Interviewer: The target is the activator of osmoprotectant transporter ProP: MKSMNTSTTTQPEAVEPATAAAAPTAAPTPRALLKQLQTQFPAFRDFLPLSIGIDKQLLAVMPELDRKTMRTALGIHTGSLRYLKVMEKAKVRHNLDGTPGAEVTDTHRAHATEVLKERYKKEAERKKAERDAKAAEEAARVRADKLNQLAAKFSRKG

The starting nanobody, numbered sequentially, is: EVQLVESGGGLVQPGGSLRLSCAASGFNFRFSQMSWVRQAPGKGLEWIGRIITPEYKRYNPSLESLVTISRDNSKNTLYLQMNSLRAEDTATYYCARGKFKIHSGTAYYGFDVWGQGTTVTVSS

Modelled complex:
Amino acid sequence: MKSMNTSTTTQPEAVEPATAAAAPTAAPTPRALLKQLQTQFPAFRDFLPLSIGIDKQLLAVMPELDRKTMRTALGIHTGSLRYLKVMEKAKVRHNLDGTPGAEVTDTHRAHATEVLKERYKKEAERKKAERDAKAAEEAARVRADKLNQLAAKFSRKG
Amino acid sequence: EVQLVESGGGLVQPGGSLRLSCAASGFNFRFSQMSWVRQAPGKGLEWIGRIITPEYKRYNPSLESLVTISRDNSKNTLYLQMNSLRAEDTATYYCARGKFKIHSGTAYYGFDVWGQGTTVTVSS
């Protein structure tokens, strides 16, 4: 067997693809794209703190990405509870391949803490509003039943 | 062990079609980005295309109209469909597993596993 079954090709030896003219299938939704990123890339798969410029790294590997869809998918990922909890305690950002990069600053960790705090506050407010709405709906149904009973009595004179 | 095995090569007449297969084993195929590369006799390597997901494929512009790359993750198999074959398409065809590295914020794409190749001869 020849030794062609292992090789890391560096930039000078690789013929980097020219501008691709692929006719893509329909672009995925942002959530579908995010699932693909989480399947294909260690940084997303393992919810590692992401490098500043992860978008540029993604475009270097997947130049056909729609930038609006990518931005939305990144926002879903980085705004998730799991990601924010990771960032709260994070020390090192990671490249798309999972290797370590720049340090996470105290400012960035503090920002994650503030976002989590606001997220928990909004969730509590949403749950309260949901309970209040269900109570109001039930009260309205009870009132409607009472009015129907009264209407039936007056109609019969009965 | 990590292994890629191409099959489906052979003799085909000009204008014909051929489908090559690449069976993968020893790694998480669905997590991997895969490529096809060919080498004509006496020539250098020519990249054919790369597939990341069924929605994200990238082709050599000179070959885009002639080839379609696909994958079946349930069978750990990569495919290359070739149509309207010409004599200049005579080559050894390799599948390769993609690997990228990030250096100074720049992504470099390469291949860390290669198959042995399957030979396609387009001849009258």

Designer: Every structure and binding outcome here is computed, not measured.

Interviewer: Say whether the binder gains affinity with glutamate in place of Phe31, phenylalanine in place of Arg58 and threonine in place of Val113.

Designer: It doesn't; predicted binding falls sharply, and no reliable pose emerges. Phe31 lay against target Thr39 and Arg45, Arg58 formed a salt bridge with target Glu64, and Val113 had no lasting contact. No single edit can take the blame.

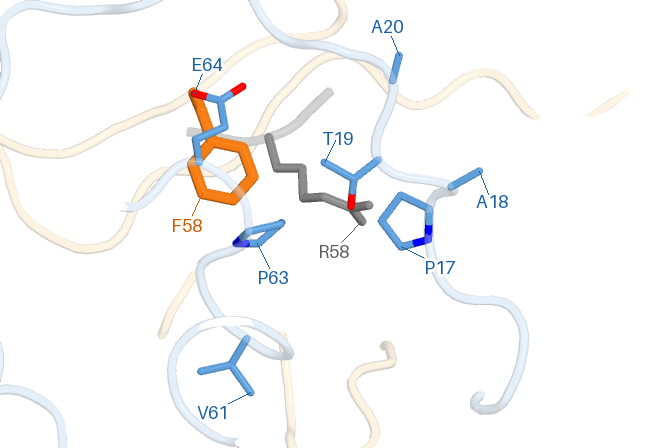
Phenylalanine (orange) in place of binder Arg58 (gray), with target residues including Ala20, Pro63 and Glu64 in blue. In every panel, a dashed line is a polar contact in that particular model; the discussion ignores those that don't recur across predictions.

Interviewer: Briefly: asparagine in place of Arg58 alone, and binding?

Designer: Impairs it, in the prediction. There is no dependable pose, but a short, neutral side chain in this CDR2 position probably cannot replace arginine's salt bridge or its packing against target Ala20 and Pro63.

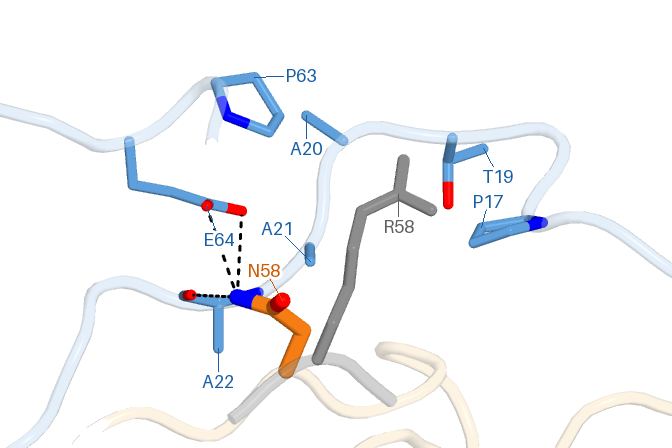
Asparagine in place of binder Arg58, with target Ala20, Pro63 and Glu64.

Interviewer: Is a candidate with tyrosine in place of Ser32, threonine in place of Ile102 and phenylalanine in place of Tyr109 better, worse or the same as the baseline?

Designer: Worse, as modelled. In CDR3, Ile102 rested on target Gln57, Asn95 and Asp97, with a backbone hydrogen bond to Asp97; threonine keeps only Asn95. The other two positions graze the target before and after, so the smaller, more polar threonine is the likeliest cause, though it isn't isolated.

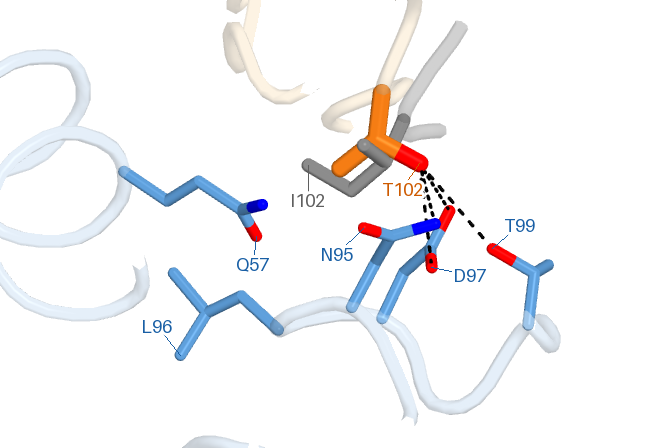
Threonine in place of binder Ile102, with target Gln57, Asn95 and Asp97.

Interviewer: How does arginine in place of Phe100 look for binding?

Designer: Poor; computed binding deteriorates greatly, with no trustworthy pose. This CDR3 phenylalanine sat against target Phe41, Val61, Leu96 and Asp97. That patch is mostly hydrophobic, and burying a charge there is probably costly.

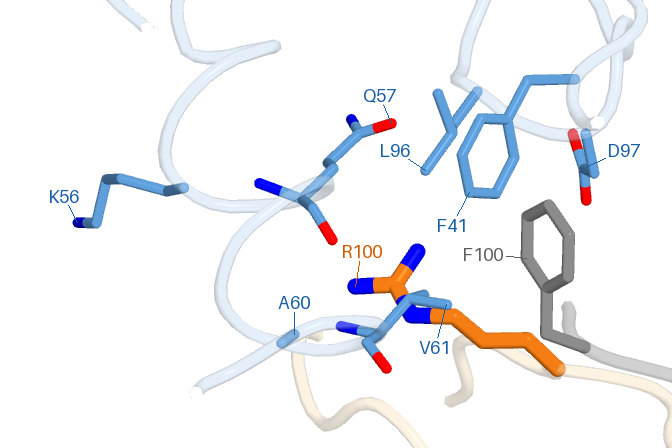
Arginine in place of binder Phe100, laid onto the baseline pose, with target Phe41, Val61 and Leu96.

Interviewer: Say whether leucine in place of Phe100 raises binding.

Designer: It does in the prediction, and this becomes the baseline. Leucine keeps target Phe41, Leu96 and Asp97, though not Val61. Binder Ala107 gains packing on target Gln57, and binder Phe111 on target Ala14, while binder Ile102 loses its backbone hydrogen bond. A smaller hydrophobic side chain may let the loop settle more comfortably.

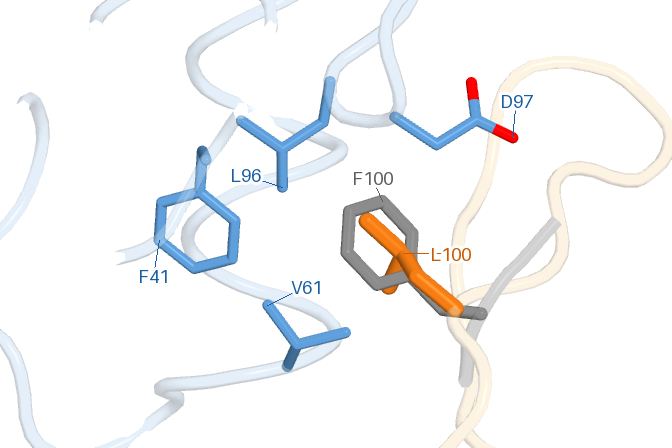
Leucine in place of binder Phe100, with target Phe41, Val61, Leu96 and Asp97.

Interviewer: Briefly: aspartate in place of Ser32, and binding?

Designer: Improves it, as computed, so the edit joins the baseline. This CDR1 serine only brushed target Gln40, and aspartate has no stable contact, suggesting an indirect effect. Binder Gln33 and the Tyr109 backbone gain hydrogen bonds to target Glu16, and binder Ile52 now meets target Gln36. Binder Thr53 and Glu55 lose contacts with target Gln40 and Gln36, respectively.

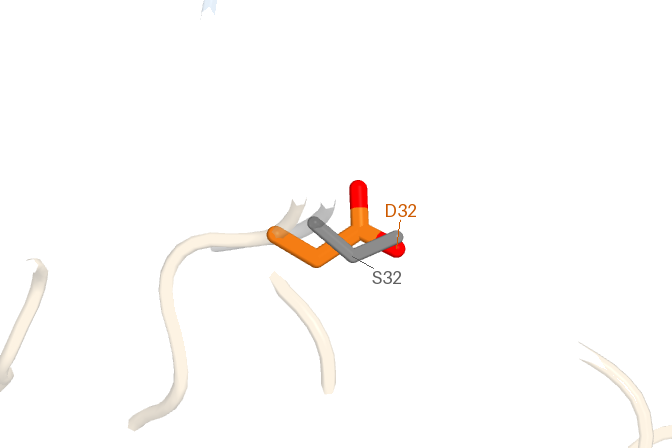
Aspartate in place of binder Ser32, with no target residue close enough to draw.

Interviewer: Is serine in place of Glu55 better, worse or the same?

Designer: About the same in predicted binding, so the baseline stays. This CDR2 position trades a backbone hydrogen bond to target Thr25 for glancing contact with Thr25 and Ala26. Other contacts go too, including binder Lys101's salt bridge with target Glu13. The contacts don't explain why this costs so little.

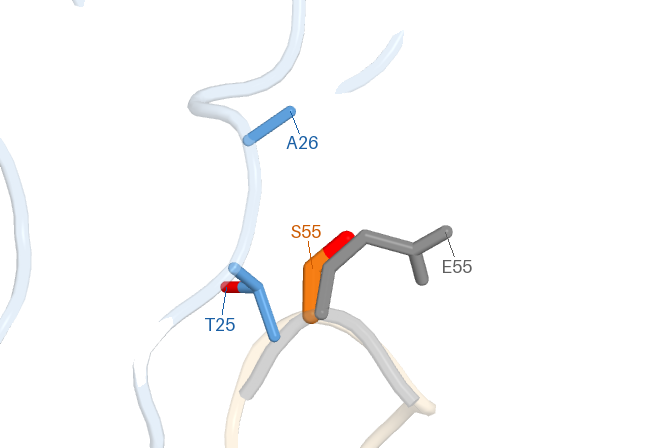
Serine in place of binder Glu55, with target Thr25 and Ala26.

Interviewer: How does lysine in place of Ile102 look?

Designer: Poor; modelled binding drops steeply and the pose is uncertain. Isoleucine lay against target Asn95 and Asp97. Lysine might seem a good partner for that aspartate, but the site appears to prefer branched, nonpolar packing.

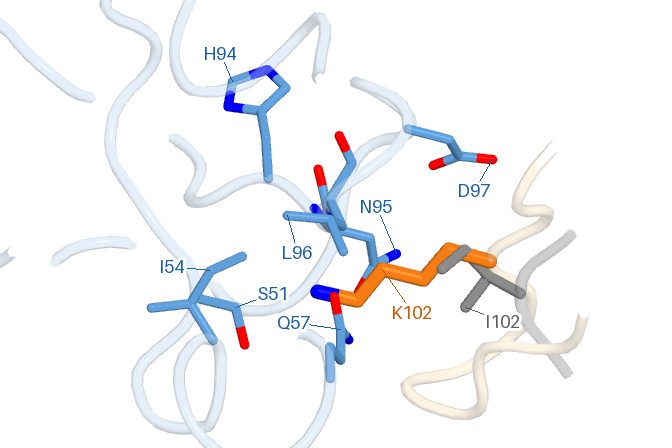
Lysine in place of binder Ile102, laid onto the baseline pose, with target Gln57, Asn95 and Asp97.

Interviewer: Say whether leucine in place of Tyr109 raises binding.

Designer: It doesn't; it lowers predicted binding greatly. This CDR3 tyrosine hydrogen-bonded to target Gln40, packed against Val61 and paired backbones with Glu16. Leucine only skims target Ala14 and Val61, and binder Gln33 and Arg50 lose their links to Glu16. In this pose, tyrosine seems to support a wider polar network.

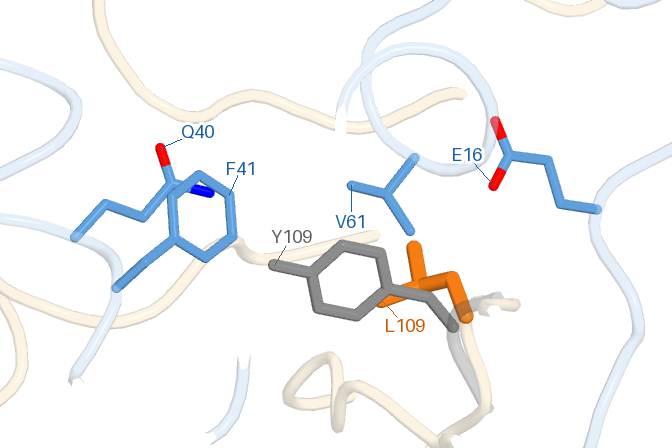
Leucine in place of binder Tyr109, with target Glu16, Gln40 and Val61.

Interviewer: Briefly: aspartate in place of Arg50?

Designer: It severely impairs computed binding, leaving no credible pose. From CDR2, Arg50 formed salt bridges with target Glu16 and Glu64 and a hydrogen bond to the target's Val61 backbone. Aspartate would likely repel both glutamates.

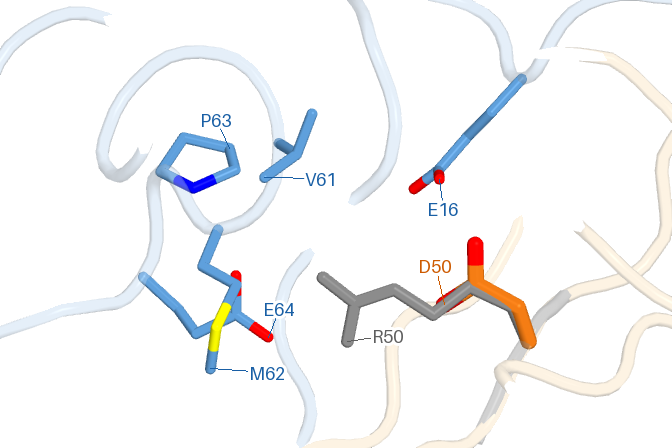
Aspartate in place of binder Arg50, laid onto the baseline pose, with target Glu16, Val61 and Glu64.

Interviewer: Take glutamate in place of Pro54, leucine in place of Tyr109 and methionine in place of Phe111. Better, worse or the same?

Designer: Better, by prediction, and all three enter the baseline. Neither Glu54 nor Leu109 holds a steady contact, and Met111 keeps target Ala14 but not Val15. The pose shifts: binder Gln33 leaves target Glu16 to hydrogen-bond with target Gln40, as the binder's Arg30 backbone now also does. That rearrangement may explain why Leu109, damaging alone, is tolerated here, but no one edit can be credited.

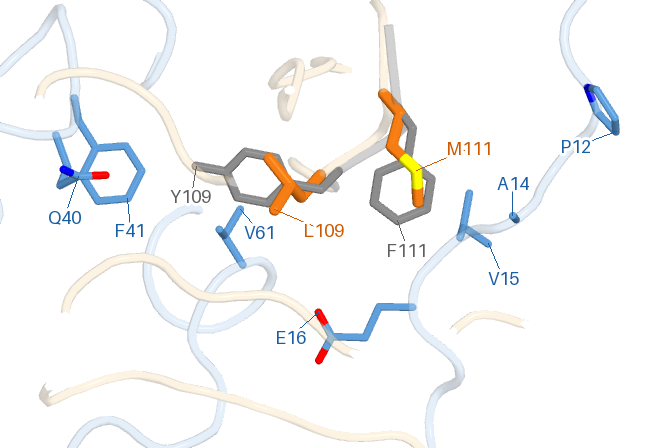
Methionine in place of binder Phe111 and leucine in place of Tyr109, with target Ala14, Val15, Glu16 and Gln40.

Interviewer: How do valine in place of Tyr56, isoleucine in place of Arg58 and glutamine in place of Asp112 look?

Designer: Poor; expected binding is far weaker, with no settled pose. Tyr56 covered a broad target patch including Pro28, Leu33, Met62 and Leu65, which valine is probably too small to span. Isoleucine cannot make the salt bridge that Arg58 now forms with target Glu16. Asp112 had no persistent contact. Their effects can't be separated.

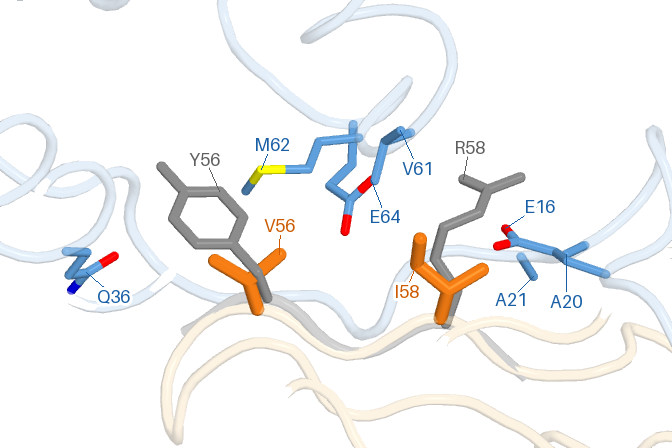
Valine in place of binder Tyr56 and isoleucine in place of Arg58, laid onto the baseline pose, with target Glu16, Met62 and Glu64.

Interviewer: Say whether binding rises with threonine in place of Phe31, histidine in place of Arg58 and phenylalanine in place of Tyr108.

Designer: It doesn't; modelled binding is much lower. Thr31 keeps target Thr39 but loses Arg45. His58 hydrogen-bonds to target Glu64 but gives up Glu16 and Ala20, while binder Arg50 loses its salt bridge to Glu64. Position 108 hardly meets the target either way, so the first two edits are the likelier causes.

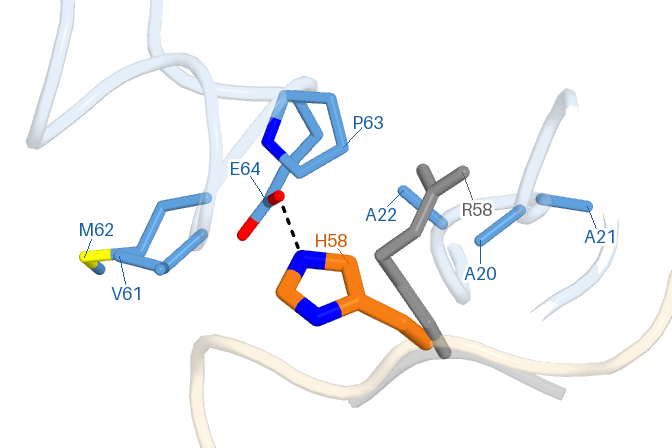
Histidine in place of binder Arg58, with target Ala22, Pro63 and Glu64.

Interviewer: Briefly: lysine in place of Phe31, and binding?

Designer: Impairs it heavily, as predicted. This CDR1 phenylalanine packed against target Thr39 and Arg45 and made a backbone hydrogen bond to Arg45. Lysine instead brings a positive charge close to that arginine, probably adding repulsion to the lost packing.

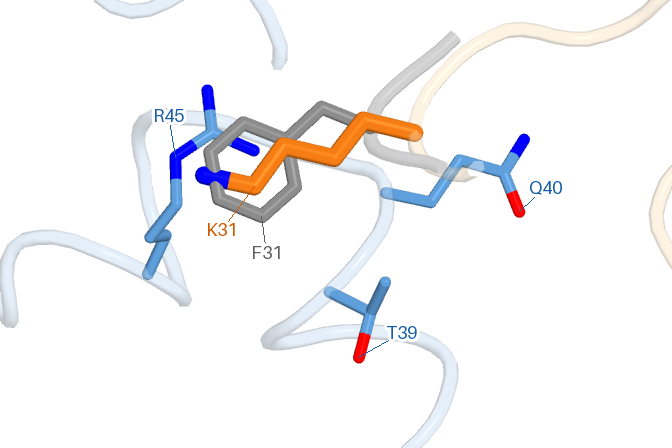
Lysine in place of binder Phe31, with target Thr39, Gln40 and Arg45.

Interviewer: Against the current baseline, is asparagine in place of Arg58 better, worse or the same?

Designer: Far worse, as computed. Arginine bridged to target Glu16, hydrogen-bonded to the Ala20 backbone and lay along Pro63 and Glu64. Asparagine makes only faint contacts, the pose shifts, and binder Arg50 loses its salt bridge. Both reach and charge seem to matter.

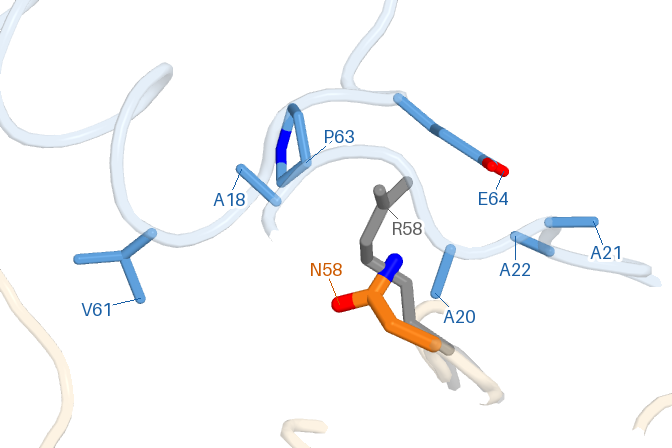
Asparagine in place of binder Arg58, with target Ala20, Ala21, Ala22 and Glu64.

Interviewer: How does lysine in place of Arg50 look?

Designer: Poor; predicted binding deteriorates sharply. Lysine keeps the hydrogen bond to the target's Val61 backbone, but pairs with target Glu16 instead of Glu64. Binder Tyr56 now hydrogen-bonds to Glu64 and leaves target Pro28, Leu33 and Leu65. Arginine's broad guanidinium group may organize this region in a way charge alone cannot.

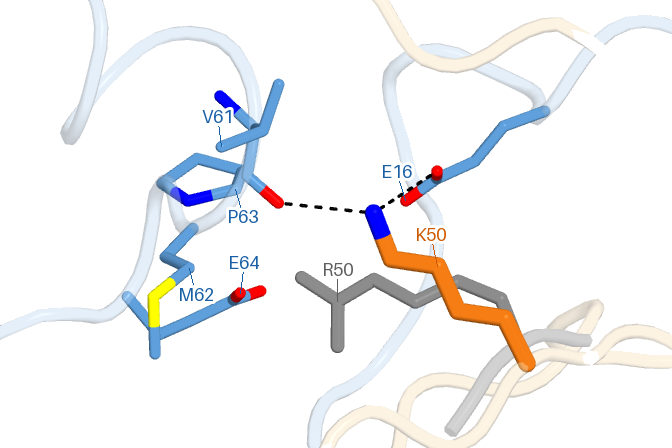
Lysine in place of binder Arg50, with target Glu16, Val61 and Glu64.

Interviewer: Which candidate is best overall?

Designer: The one carrying Asp32, Glu54, Leu100, Leu109 and Met111. It is predicted to bind far better than the start, with a confidently modelled interface: EVQLVESGGGLVQPGGSLRLSCAASGFNFRFDQMSWVRQAPGKGLEWIGRIITEEYKRYNPSLESLVTISRDNSKNTLYLQMNSLRAEDTATYYCARGKLKIHSGTAYLGMDVWGQGTTVTVSS

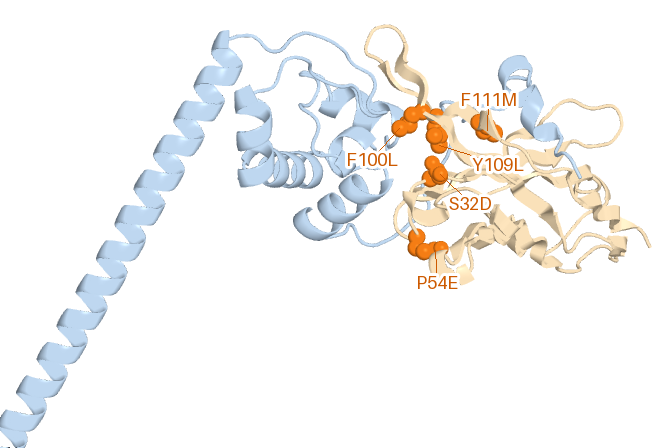
The whole final complex, with the target pale blue, the binder pale orange and side chains that differ from the start as orange spheres.

Interviewer: What does this target want from a binder?

Designer: The predictions favor arginine at binder positions 50 and 58, facing target Glu64 and Glu16. They favor phenylalanine at 31 against target Thr39 and Arg45, leucine at 100 on the hydrophobic patch around target Phe41 and Leu96, and isoleucine at 102 beside target Asn95 and Asp97. A large aromatic at 56 also looks valuable, though it is never edited alone. Aspartate at 32 appears to help indirectly, and leucine at 109 is favored only alongside the edits at 54 and 111. The predictions argue against positive charge at 31, 100 or 102, and against replacing either arginine, even with lysine at 50.